# Tuning a nanobody against a SAM domain-containing protein

The target is a SAM domain-containing protein from Clupeocephala.

Target sequence: MLVLRPGEAFTVYHTSPTLSSLSKPVVLWTQQDVCKWLKKHCPHNYLTYVEAFSHHAITGRALLRLNGEKLERMGIVQETLRQEVLQQVLQLQVREEVRNLQLLSRSE

Starting nanobody, numbered sequentially along the chain: QLQLVESGGGLVQPGGSLRLSCAASGFTFSDYIMAWVRQPHGKGLEYIATIAFGNQFKYYSDSVKGRFTISRDNAKNTLYLQMNSLKPEDTAMYYCARLSFIEGGFLFQKGQGTQVTVSS

Predicted structure:
Amino acid sequence: MLVLRPGEAFTVYHTSPTLSSLSKPVVLWTQQDVCKWLKKHCPHNYLTYVEAFSHHAITGRALLRLNGEKLERMGIVQETLRQEVLQQVLQLQVREEVRNLQLLSRSE
Amino acid sequence: QLQLVESGGGLVQPGGSLRLSCAASGFTFSDYIMAWVRQPHGKGLEYIATIAFGNQFKYYSDSVKGRFTISRDNAKNTLYLQMNSLKPEDTAMYYCARLSFIEGGFLFQKGQGTQVTVSS
């Protein structure tokens, strides 16, 4: 049983086999993985997004830290385009958080 | 520096309701995805609900879906959990949690917790 004092932190590394091994943790995604994800989730405007993301060398680590301000600084200045990809980024970030919380939960 | 302070727990009868609050300080609250987890006595942590930076994207475990609602007020640096239709199996210590992505893994931080006891 994991017990932490208030404000204490601990680190969990993605080496545990307790979750499905069918998908790679986002933090380990390469630029190629990010581009594949963009094509799958934002196919209509993919070329616009992949240009910006490739120019800024966006990996999974960067993807997990993206927000609307960063997307705008990357050149995605049209609001409708920015909101489309931001929605997908936020969904991915939240799903990864849920995956991490499930990693902490006991699977017994 | 970082503090997450849960409150609002207590003793309630089955079918009752409680609203939990989590006061956050020592970090920029609106920059973080937040969650509620719980720990029944003698068991591990159980995921309850996750919320994105605003109130737009919310995710729930199957055990609480339809009964619990996560929300946040970024102006007040406060996370909430509205718990309705409470059952004895909801008895646990409830924690407000922040996760941070790091190289190869994640960092987990939670508060001291607030006890919820559902019993007749």
């Amino acid at each position: 049983m994991l017990v932490l004092r208030p404000g204490e932190a601990f680190t969990v590394y993605h080496t545990s086999p307790t979750l499905s091994s069918l998908s790679k943790p986002v933090v380990l995604w390469t630029q190629q993985d990010v581009c594949k994800w963009l094509k799958k989730h934002c196919p209509h405007n993919y070329l616009t997004y992949v240009e910006a993301f490739s120019h800024h060398a966006i990996t999974g680590r960067a993807l997990l830290r993206l927000n609307g301000e960063k997307l705008e600084r990357m050149g995605i200045v049209q609001e409708t385009l920015r909101q489309e990809v931001l929605q997908q980024v936020l969904q991915l970030q939240v799903r990864e958080e849920v995956r991490n919380l499930q990693l902490l939960s006991r699977s017994e | 520096q970082l503090q997450l302070v849960e409150s609002g727990g207590g003793l309630v009868q089955p079918g009752g309701s409680l609203r939990l609050s989590c006061a956050a300080s020592g970090f920029t609250f609106s920059d973080y995805i937040m969650a509620w987890v719980r720990q029944p006595h003698g068991k591990g942590l159980e995921y309850i609900a996750t919320i994105a930076f605003g109130n737009q994207f919310k995710y729930y475990s199957d055990s609480v879906k339809g009964r619990f609602t996560i929300s946040r007020d970024n102006a007040k640096n406060t996370l909430y959990l509205q718990m309705n239709s409470l059952k004895p199996e909801d008895t646990a210590m409830y924690y407000c949690a922040r996760l941070s992505f790091i190289e190869g893994g994640f960092l987990f931080q939670k508060g001291q917790g607030t006890q919820v006891t559902v019993s007749s």

All structures and outcomes here come from computational prediction and assessment of the interface, not from measurement.

## Step 1: L107Y

Leu107, in the binder's CDR3 loop, rests against Ala9 and Thr11 on a target strand. With tyrosine there, the variant underperforms the starting design in silico. It cannot be placed reliably on the target, so contacts offer no explanation. The starting design remains the parent, on which the next change is made.

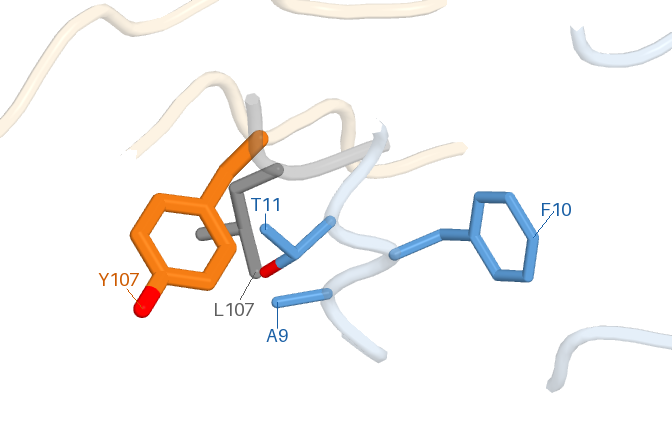
L107Y beside target Ala9, Phe10 and Thr11, with the old side chain gray, the new one orange and target residues blue. The close-ups each come from a single predicted structure, whose polar contacts are dashed; the description keeps to bonds found in a majority of the models.

## Step 2: G104H+F106I

Binder Gly104 and Phe106 form backbone hydrogen bonds with target His14 and Val12, respectively, and the ring touches Val12, His14, Asn100 and Leu104. Substituting histidine and isoleucine is predicted to weaken binding. The modelled complex is too uncertain to interpret, and neither change can be blamed alone.

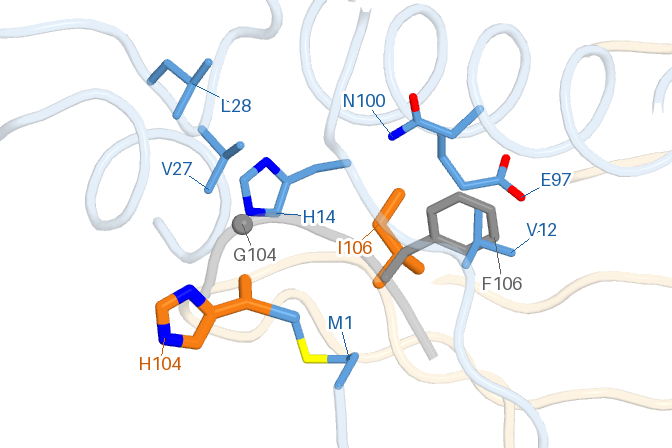
G104H+F106I, with target residues including Val12, His14 and Asn100.

## Step 3: F53Q

In the binder's CDR2, Phe53 lies against Leu90 and Gln93 of the target's long helix. Glutamine here is predicted to strengthen binding greatly. It hydrogen-bonds to Gln93, while binder Tyr59 gains a hydrogen bond to target Gln91. This polar patch probably suits an amide better than a hydrophobic ring. F53Q is carried forward into the parent.

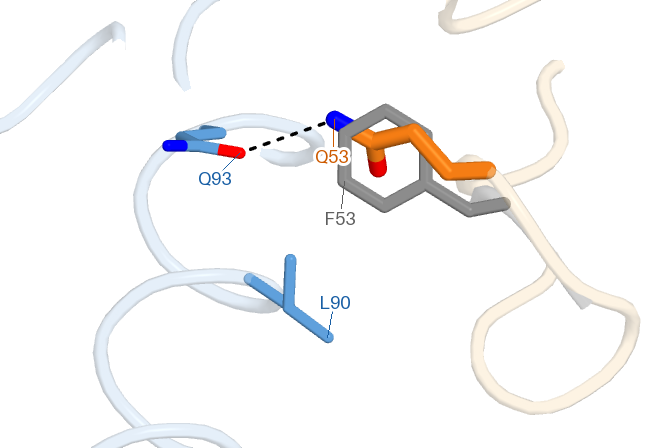
F53Q next to target Leu90 and Gln93.

## Step 4: F101R

Phe101 of the binder's CDR3 contacts target Leu64, Gln93, Glu96 and Glu97, all in helices. The arginine variant is predicted to bind worse than the parent. It keeps Leu64 and forms a salt bridge with Glu97, but loses Gln93 and Glu96. Charge pairing apparently cannot replace the ring's broad packing.

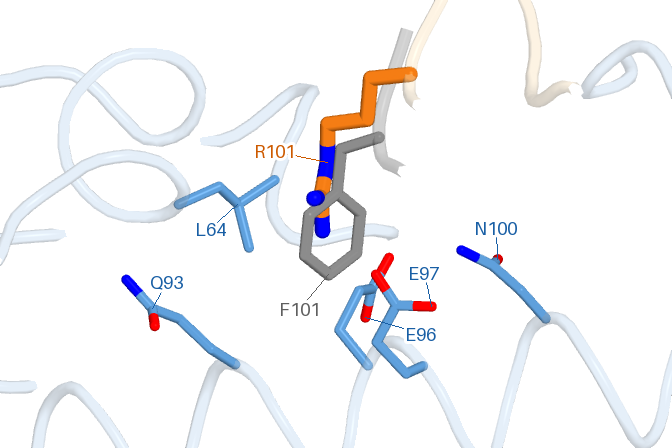
F101R among target Leu64, Gln93, Glu96 and Glu97.

## Step 5: F57Q

The binder's Phe57, in CDR2, covers Gln87, Leu90 and Gln91 on the target's long helix. Changing it to glutamine is predicted to weaken binding sharply. No dependable arrangement of the complex emerges, so lost aromatic packing is only a plausible cause.

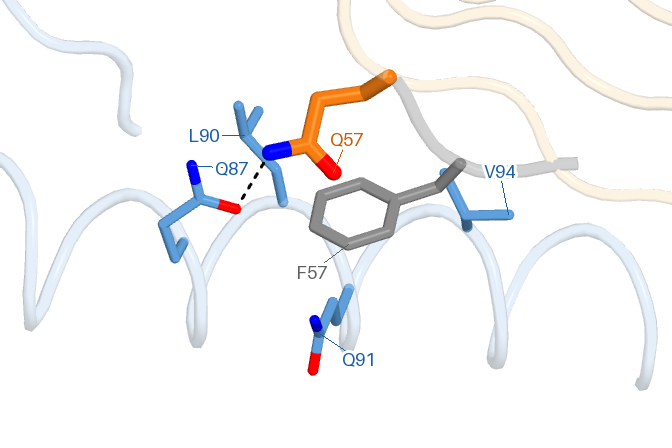
F57Q with target Gln87, Leu90, Gln91 and Val94.

## Step 6: G104D

Binder Gly104 has no side chain and holds target His14 through a backbone hydrogen bond. With aspartate, the design outperforms the parent in silico. The bond persists and Asp104 adds contact with target Tyr13, although binder Leu107 leaves target Ala9. The added surface may reinforce the backbone pairing. G104D joins F53Q in the parent.

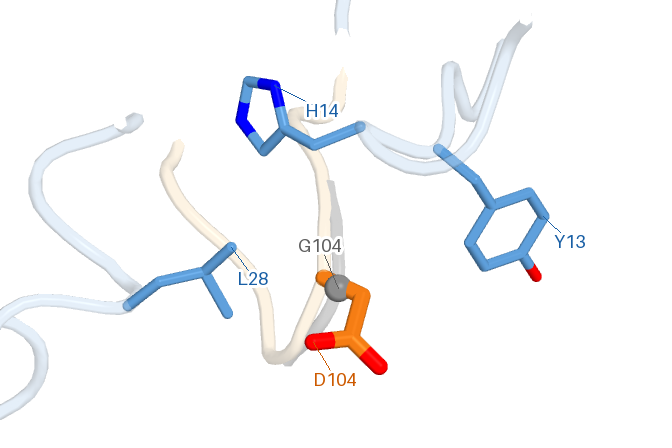
G104D near target Tyr13, His14 and Leu28.

## Step 7: F106L

In this parent, binder Phe106 pairs with the backbone of target Val12 and nestles against Val12 and Asn100. The leucine variant is predicted to bind much worse. The backbone bond and Asn100 contact survive, but packing against Val12 goes, as do hydrogen bonds from binder Ser100 and Gln109 to target Glu97 and Gly7. Leucine may be too short to bridge strand and helix.

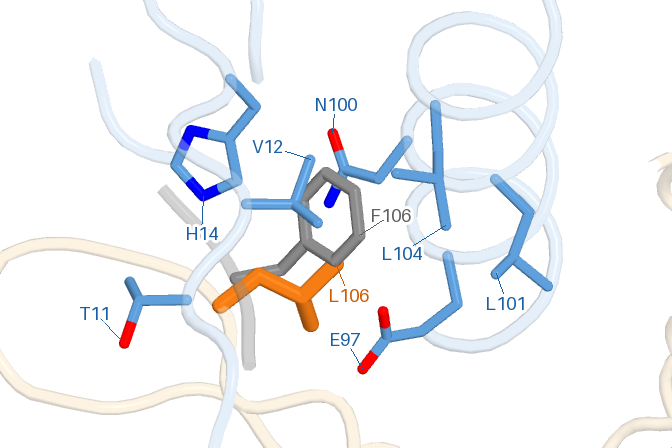
F106L, with target residues including Val12, Asn100 and Leu104.

## Step 8: E103Q+F108L

In CDR3, binder Glu103 forms a salt bridge with target Arg61. Binder Phe108 touches target Leu4, Leu101 and Leu104 and pairs with the backbone of Phe10. Together, glutamine and leucine are predicted to strengthen binding.

Gln103 still touches Arg61 without the salt bridge, and Leu108 keeps only the backbone bond. Binder Leu45 now reaches target Leu104, and binder Lys110 pairs with the backbone of target Glu8, while hydrogen bonds to target Leu4, Gly7 and Glu97 disappear. The binder may settle differently, but these mixed shifts neither clearly explain the gain nor single out one change. Both enter the parent.

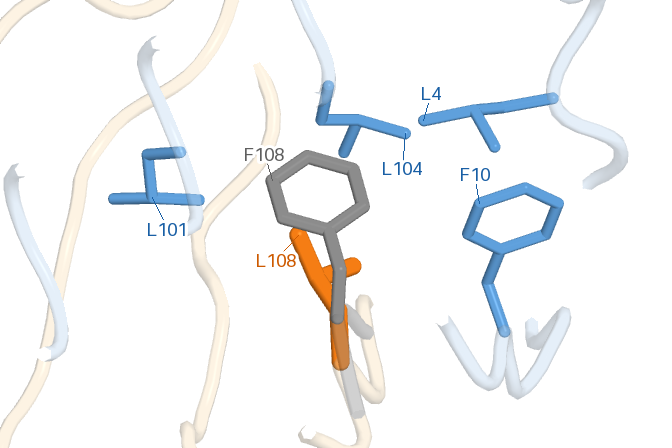
F108L amid target Leu4, Phe10, Leu101 and Leu104.

## Step 9: F57T

Binder Phe57 now spans target Gln87, Leu90, Gln91 and Val94. With threonine, the design underperforms badly in silico. Thr57 only grazes Val94, and binder Thr50 and Ala52 lose their hold on that residue. New hydrogen bonds from CDR3 do not compensate, suggesting that this helix face needs a large side chain across it.

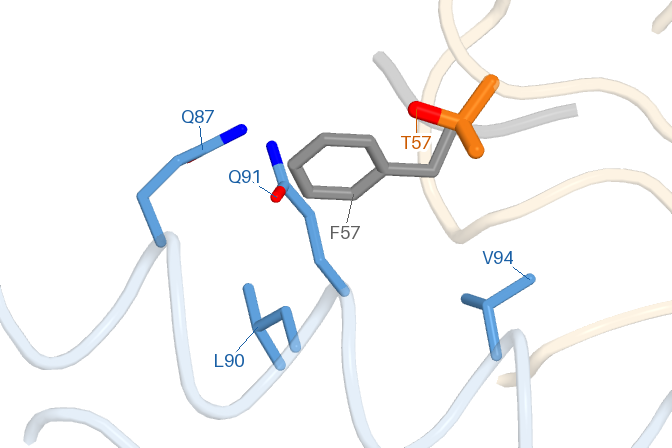
F57T facing target Gln87, Leu90, Gln91 and Val94.

## Step 10: F101R+Q103L

Binder Phe101 sits among target Leu64, Gln93, Glu96 and Glu97, while binder Gln103 leans on target Arg61. Introducing arginine and leucine is predicted to weaken binding substantially. Arg101 retains only Leu64, Leu103 scarcely reaches Arg61, and binder Leu108 loses its backbone bond to target Phe10. Step 4 suggests that removing the ring contributes, but the share due to Q103L is unknown.

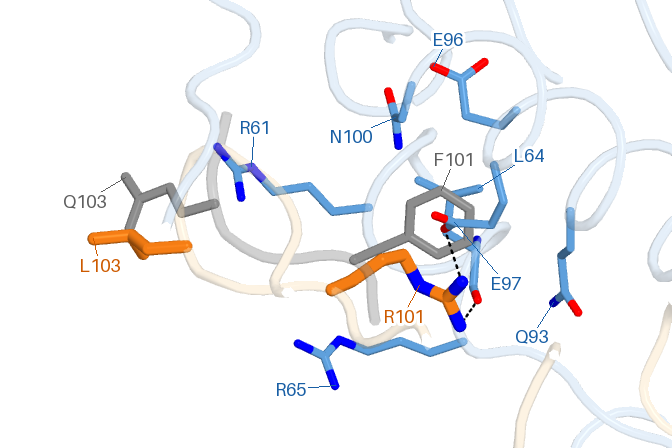
F101R+Q103L, with target residues including Arg61, Leu64 and Glu97.

## Step 11: F101V

Valine replaces the binder ring that joins target Leu64 to Gln93, Glu96 and Glu97. This variant is predicted to bind far worse. Val101 touches Leu64 and gains a backbone hydrogen bond with target Arg65, but loses the long helix. Hydrophobicity without reach seems insufficient.

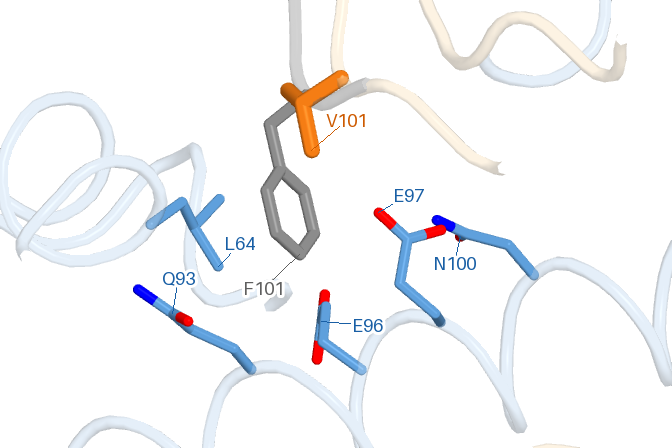
F101V beside target Leu64, Gln93, Glu96 and Glu97.

## Step 12: F101K+G105S

Lysine replaces binder Phe101 between the target helices, and serine replaces binder Gly105, which only brushes target Val12, Tyr13 and His14. In silico, the pair underperforms the parent by a wide margin. Its placement is uncertain, leaving no contacts to interpret. The result fits earlier losses of Phe101, though serine's effect is not isolated.

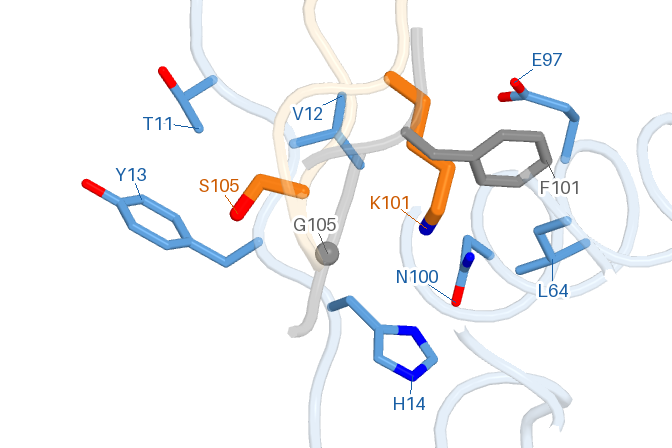
F101K+G105S, with target residues including Val12, Tyr13, His14 and Leu64.

## Step 13: T50M

Thr50, at the start of the binder's CDR2, meets target Val94 and Val98. Methionine is predicted to weaken binding severely. It keeps both contacts and adds target Glu97 and Leu101, yet binder Tyr47 and Lys110 lose hydrogen bonds to target Ser105 and Glu8. The longer side chain may push other parts of the interface out of alignment.

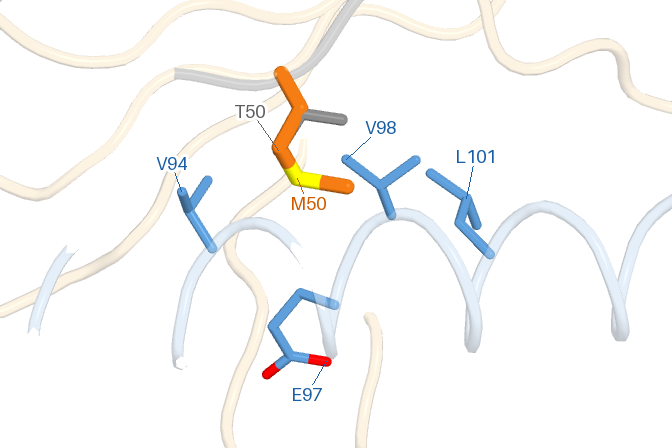
T50M against target Val94, Glu97, Val98 and Leu101.

## Step 14: F106M

Binder Phe106 bridges target Val12 and Asn100. With methionine, predicted binding is essentially unchanged. Met106 preserves those contacts and the backbone bond and adds target Glu97 and Leu101, though binder Lys110 loses its bond to target Glu8. Unlike leucine, methionine still lies against Val12, which may explain why it is tolerated. The parent keeps Phe106.

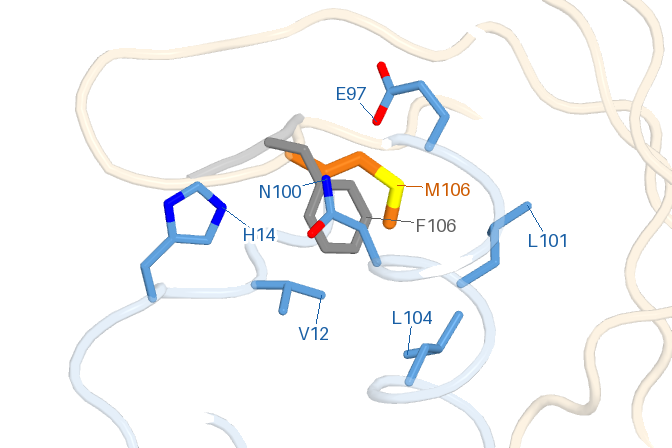
F106M, with target residues including Val12, Glu97, Asn100 and Leu101.

## Step 15: L99N

At the base of CDR3, binder Leu99 contacts target Glu97 and Leu101. The asparagine variant underperforms heavily in silico. Asn99 keeps only Glu97, and contacts with target Ala9, Glu8 and Gln91 are lost elsewhere. A polar amide is probably a poor partner for the hydrophobic Leu101.

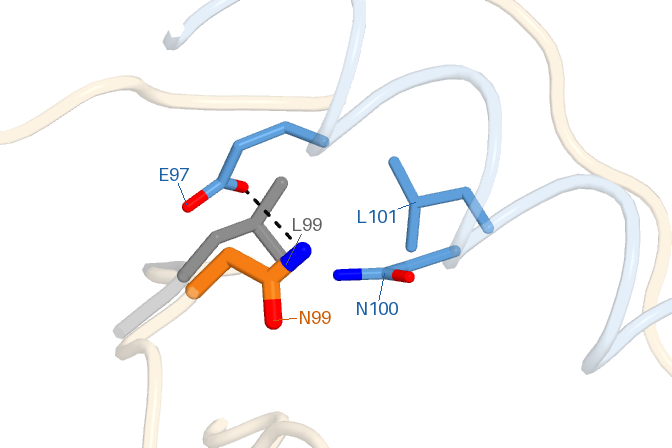
L99N near target Glu97, Asn100 and Leu101.

## Step 16: F101M+F106L

Binder Phe101 touches target Leu64, Gln93, Glu96 and Glu97, and binder Phe106 touches target Val12 and Asn100. With methionine and leucine in their places, the design is predicted to bind much worse. Met101 holds just Leu64 and Glu97. Leu106 keeps its backbone bond and gains helix contacts, but again loses packing against Val12. Both changes may contribute.

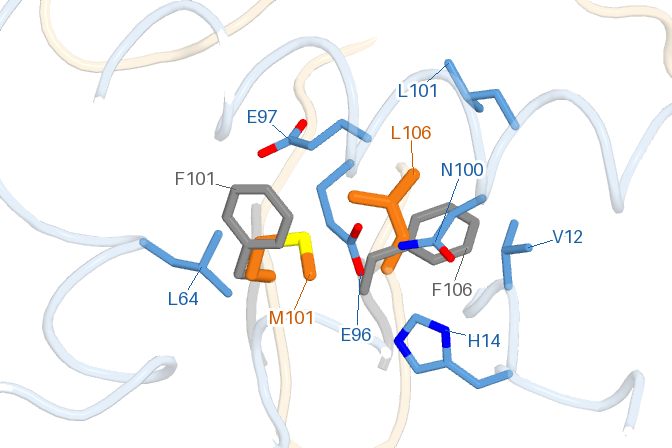
F101M+F106L, with target residues including Val12, Leu64, Glu97 and Asn100.

## Step 17: F101M

Here methionine alone replaces binder Phe101, between target Leu64 and the long helix. The change is predicted to weaken binding greatly. Met101 touches only Leu64, and binder Tyr59 and Lys110 lose hydrogen bonds to target Gln91 and Glu8. A flexible chain apparently cannot stand in for the flat ring at this position.

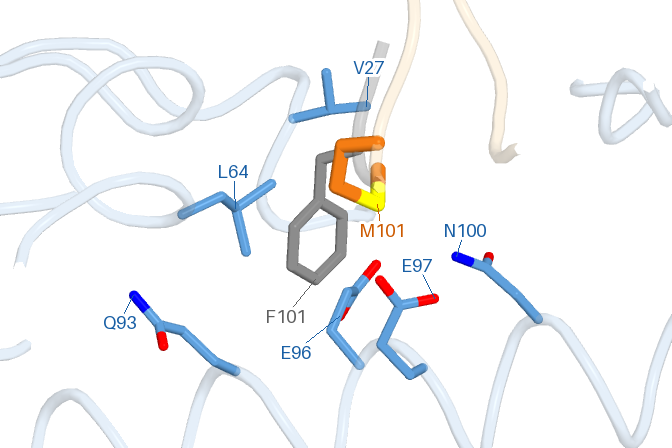
F101M, with target residues including Leu64, Gln93, Glu96 and Glu97.

## What this target wants from a binder

The best design of the series is the parent from step 8, F53Q+E103Q+G104D+F108L, which is predicted to bind far better than the start.

Final sequence: QLQLVESGGGLVQPGGSLRLSCAASGFTFSDYIMAWVRQPHGKGLEYIATIAQGNQFKYYSDSVKGRFTISRDNAKNTLYLQMNSLKPEDTAMYYCARLSFIQDGFLLQKGQGTQVTVSS

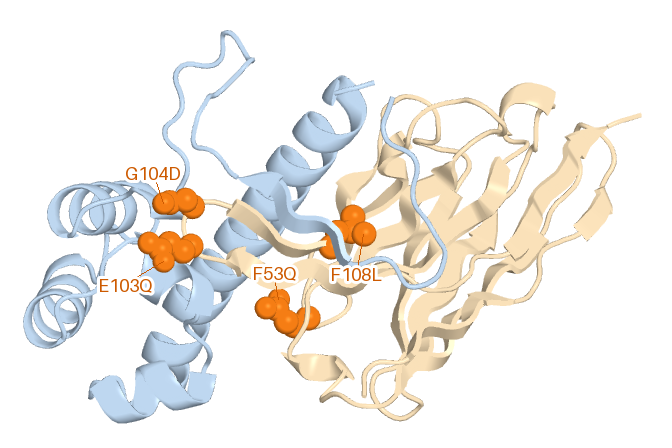
The whole final complex, with the target pale blue, the binder pale orange and side chains that differ from the start as orange spheres.

The predictions favor a binder that grips two surfaces. Against the target's helices, they favor aromatic rings at binder positions 57 and 101, hydrophobic Leu99, compact Thr50 and a hydrogen-bonding glutamine at 53. Along the target's strand and flanking loops, they favor backbone pairing through binder positions 104, 106, 108 and 110.

Position 106 appears to need the reach of phenylalanine or methionine. Aspartate suits 104, and in the final model it forms a salt bridge with target Arg61. Binder Gln103 and Leu108 are supported only as a pair.

The predictions argue against replacing Phe101, even with a positive charge beside the target's glutamates. They also disfavor smaller polar residues at 57, asparagine at 99, methionine at 50, leucine at 106 and tyrosine at 107. In these models, extra contacts help little when they cost existing packing or backbone bonds.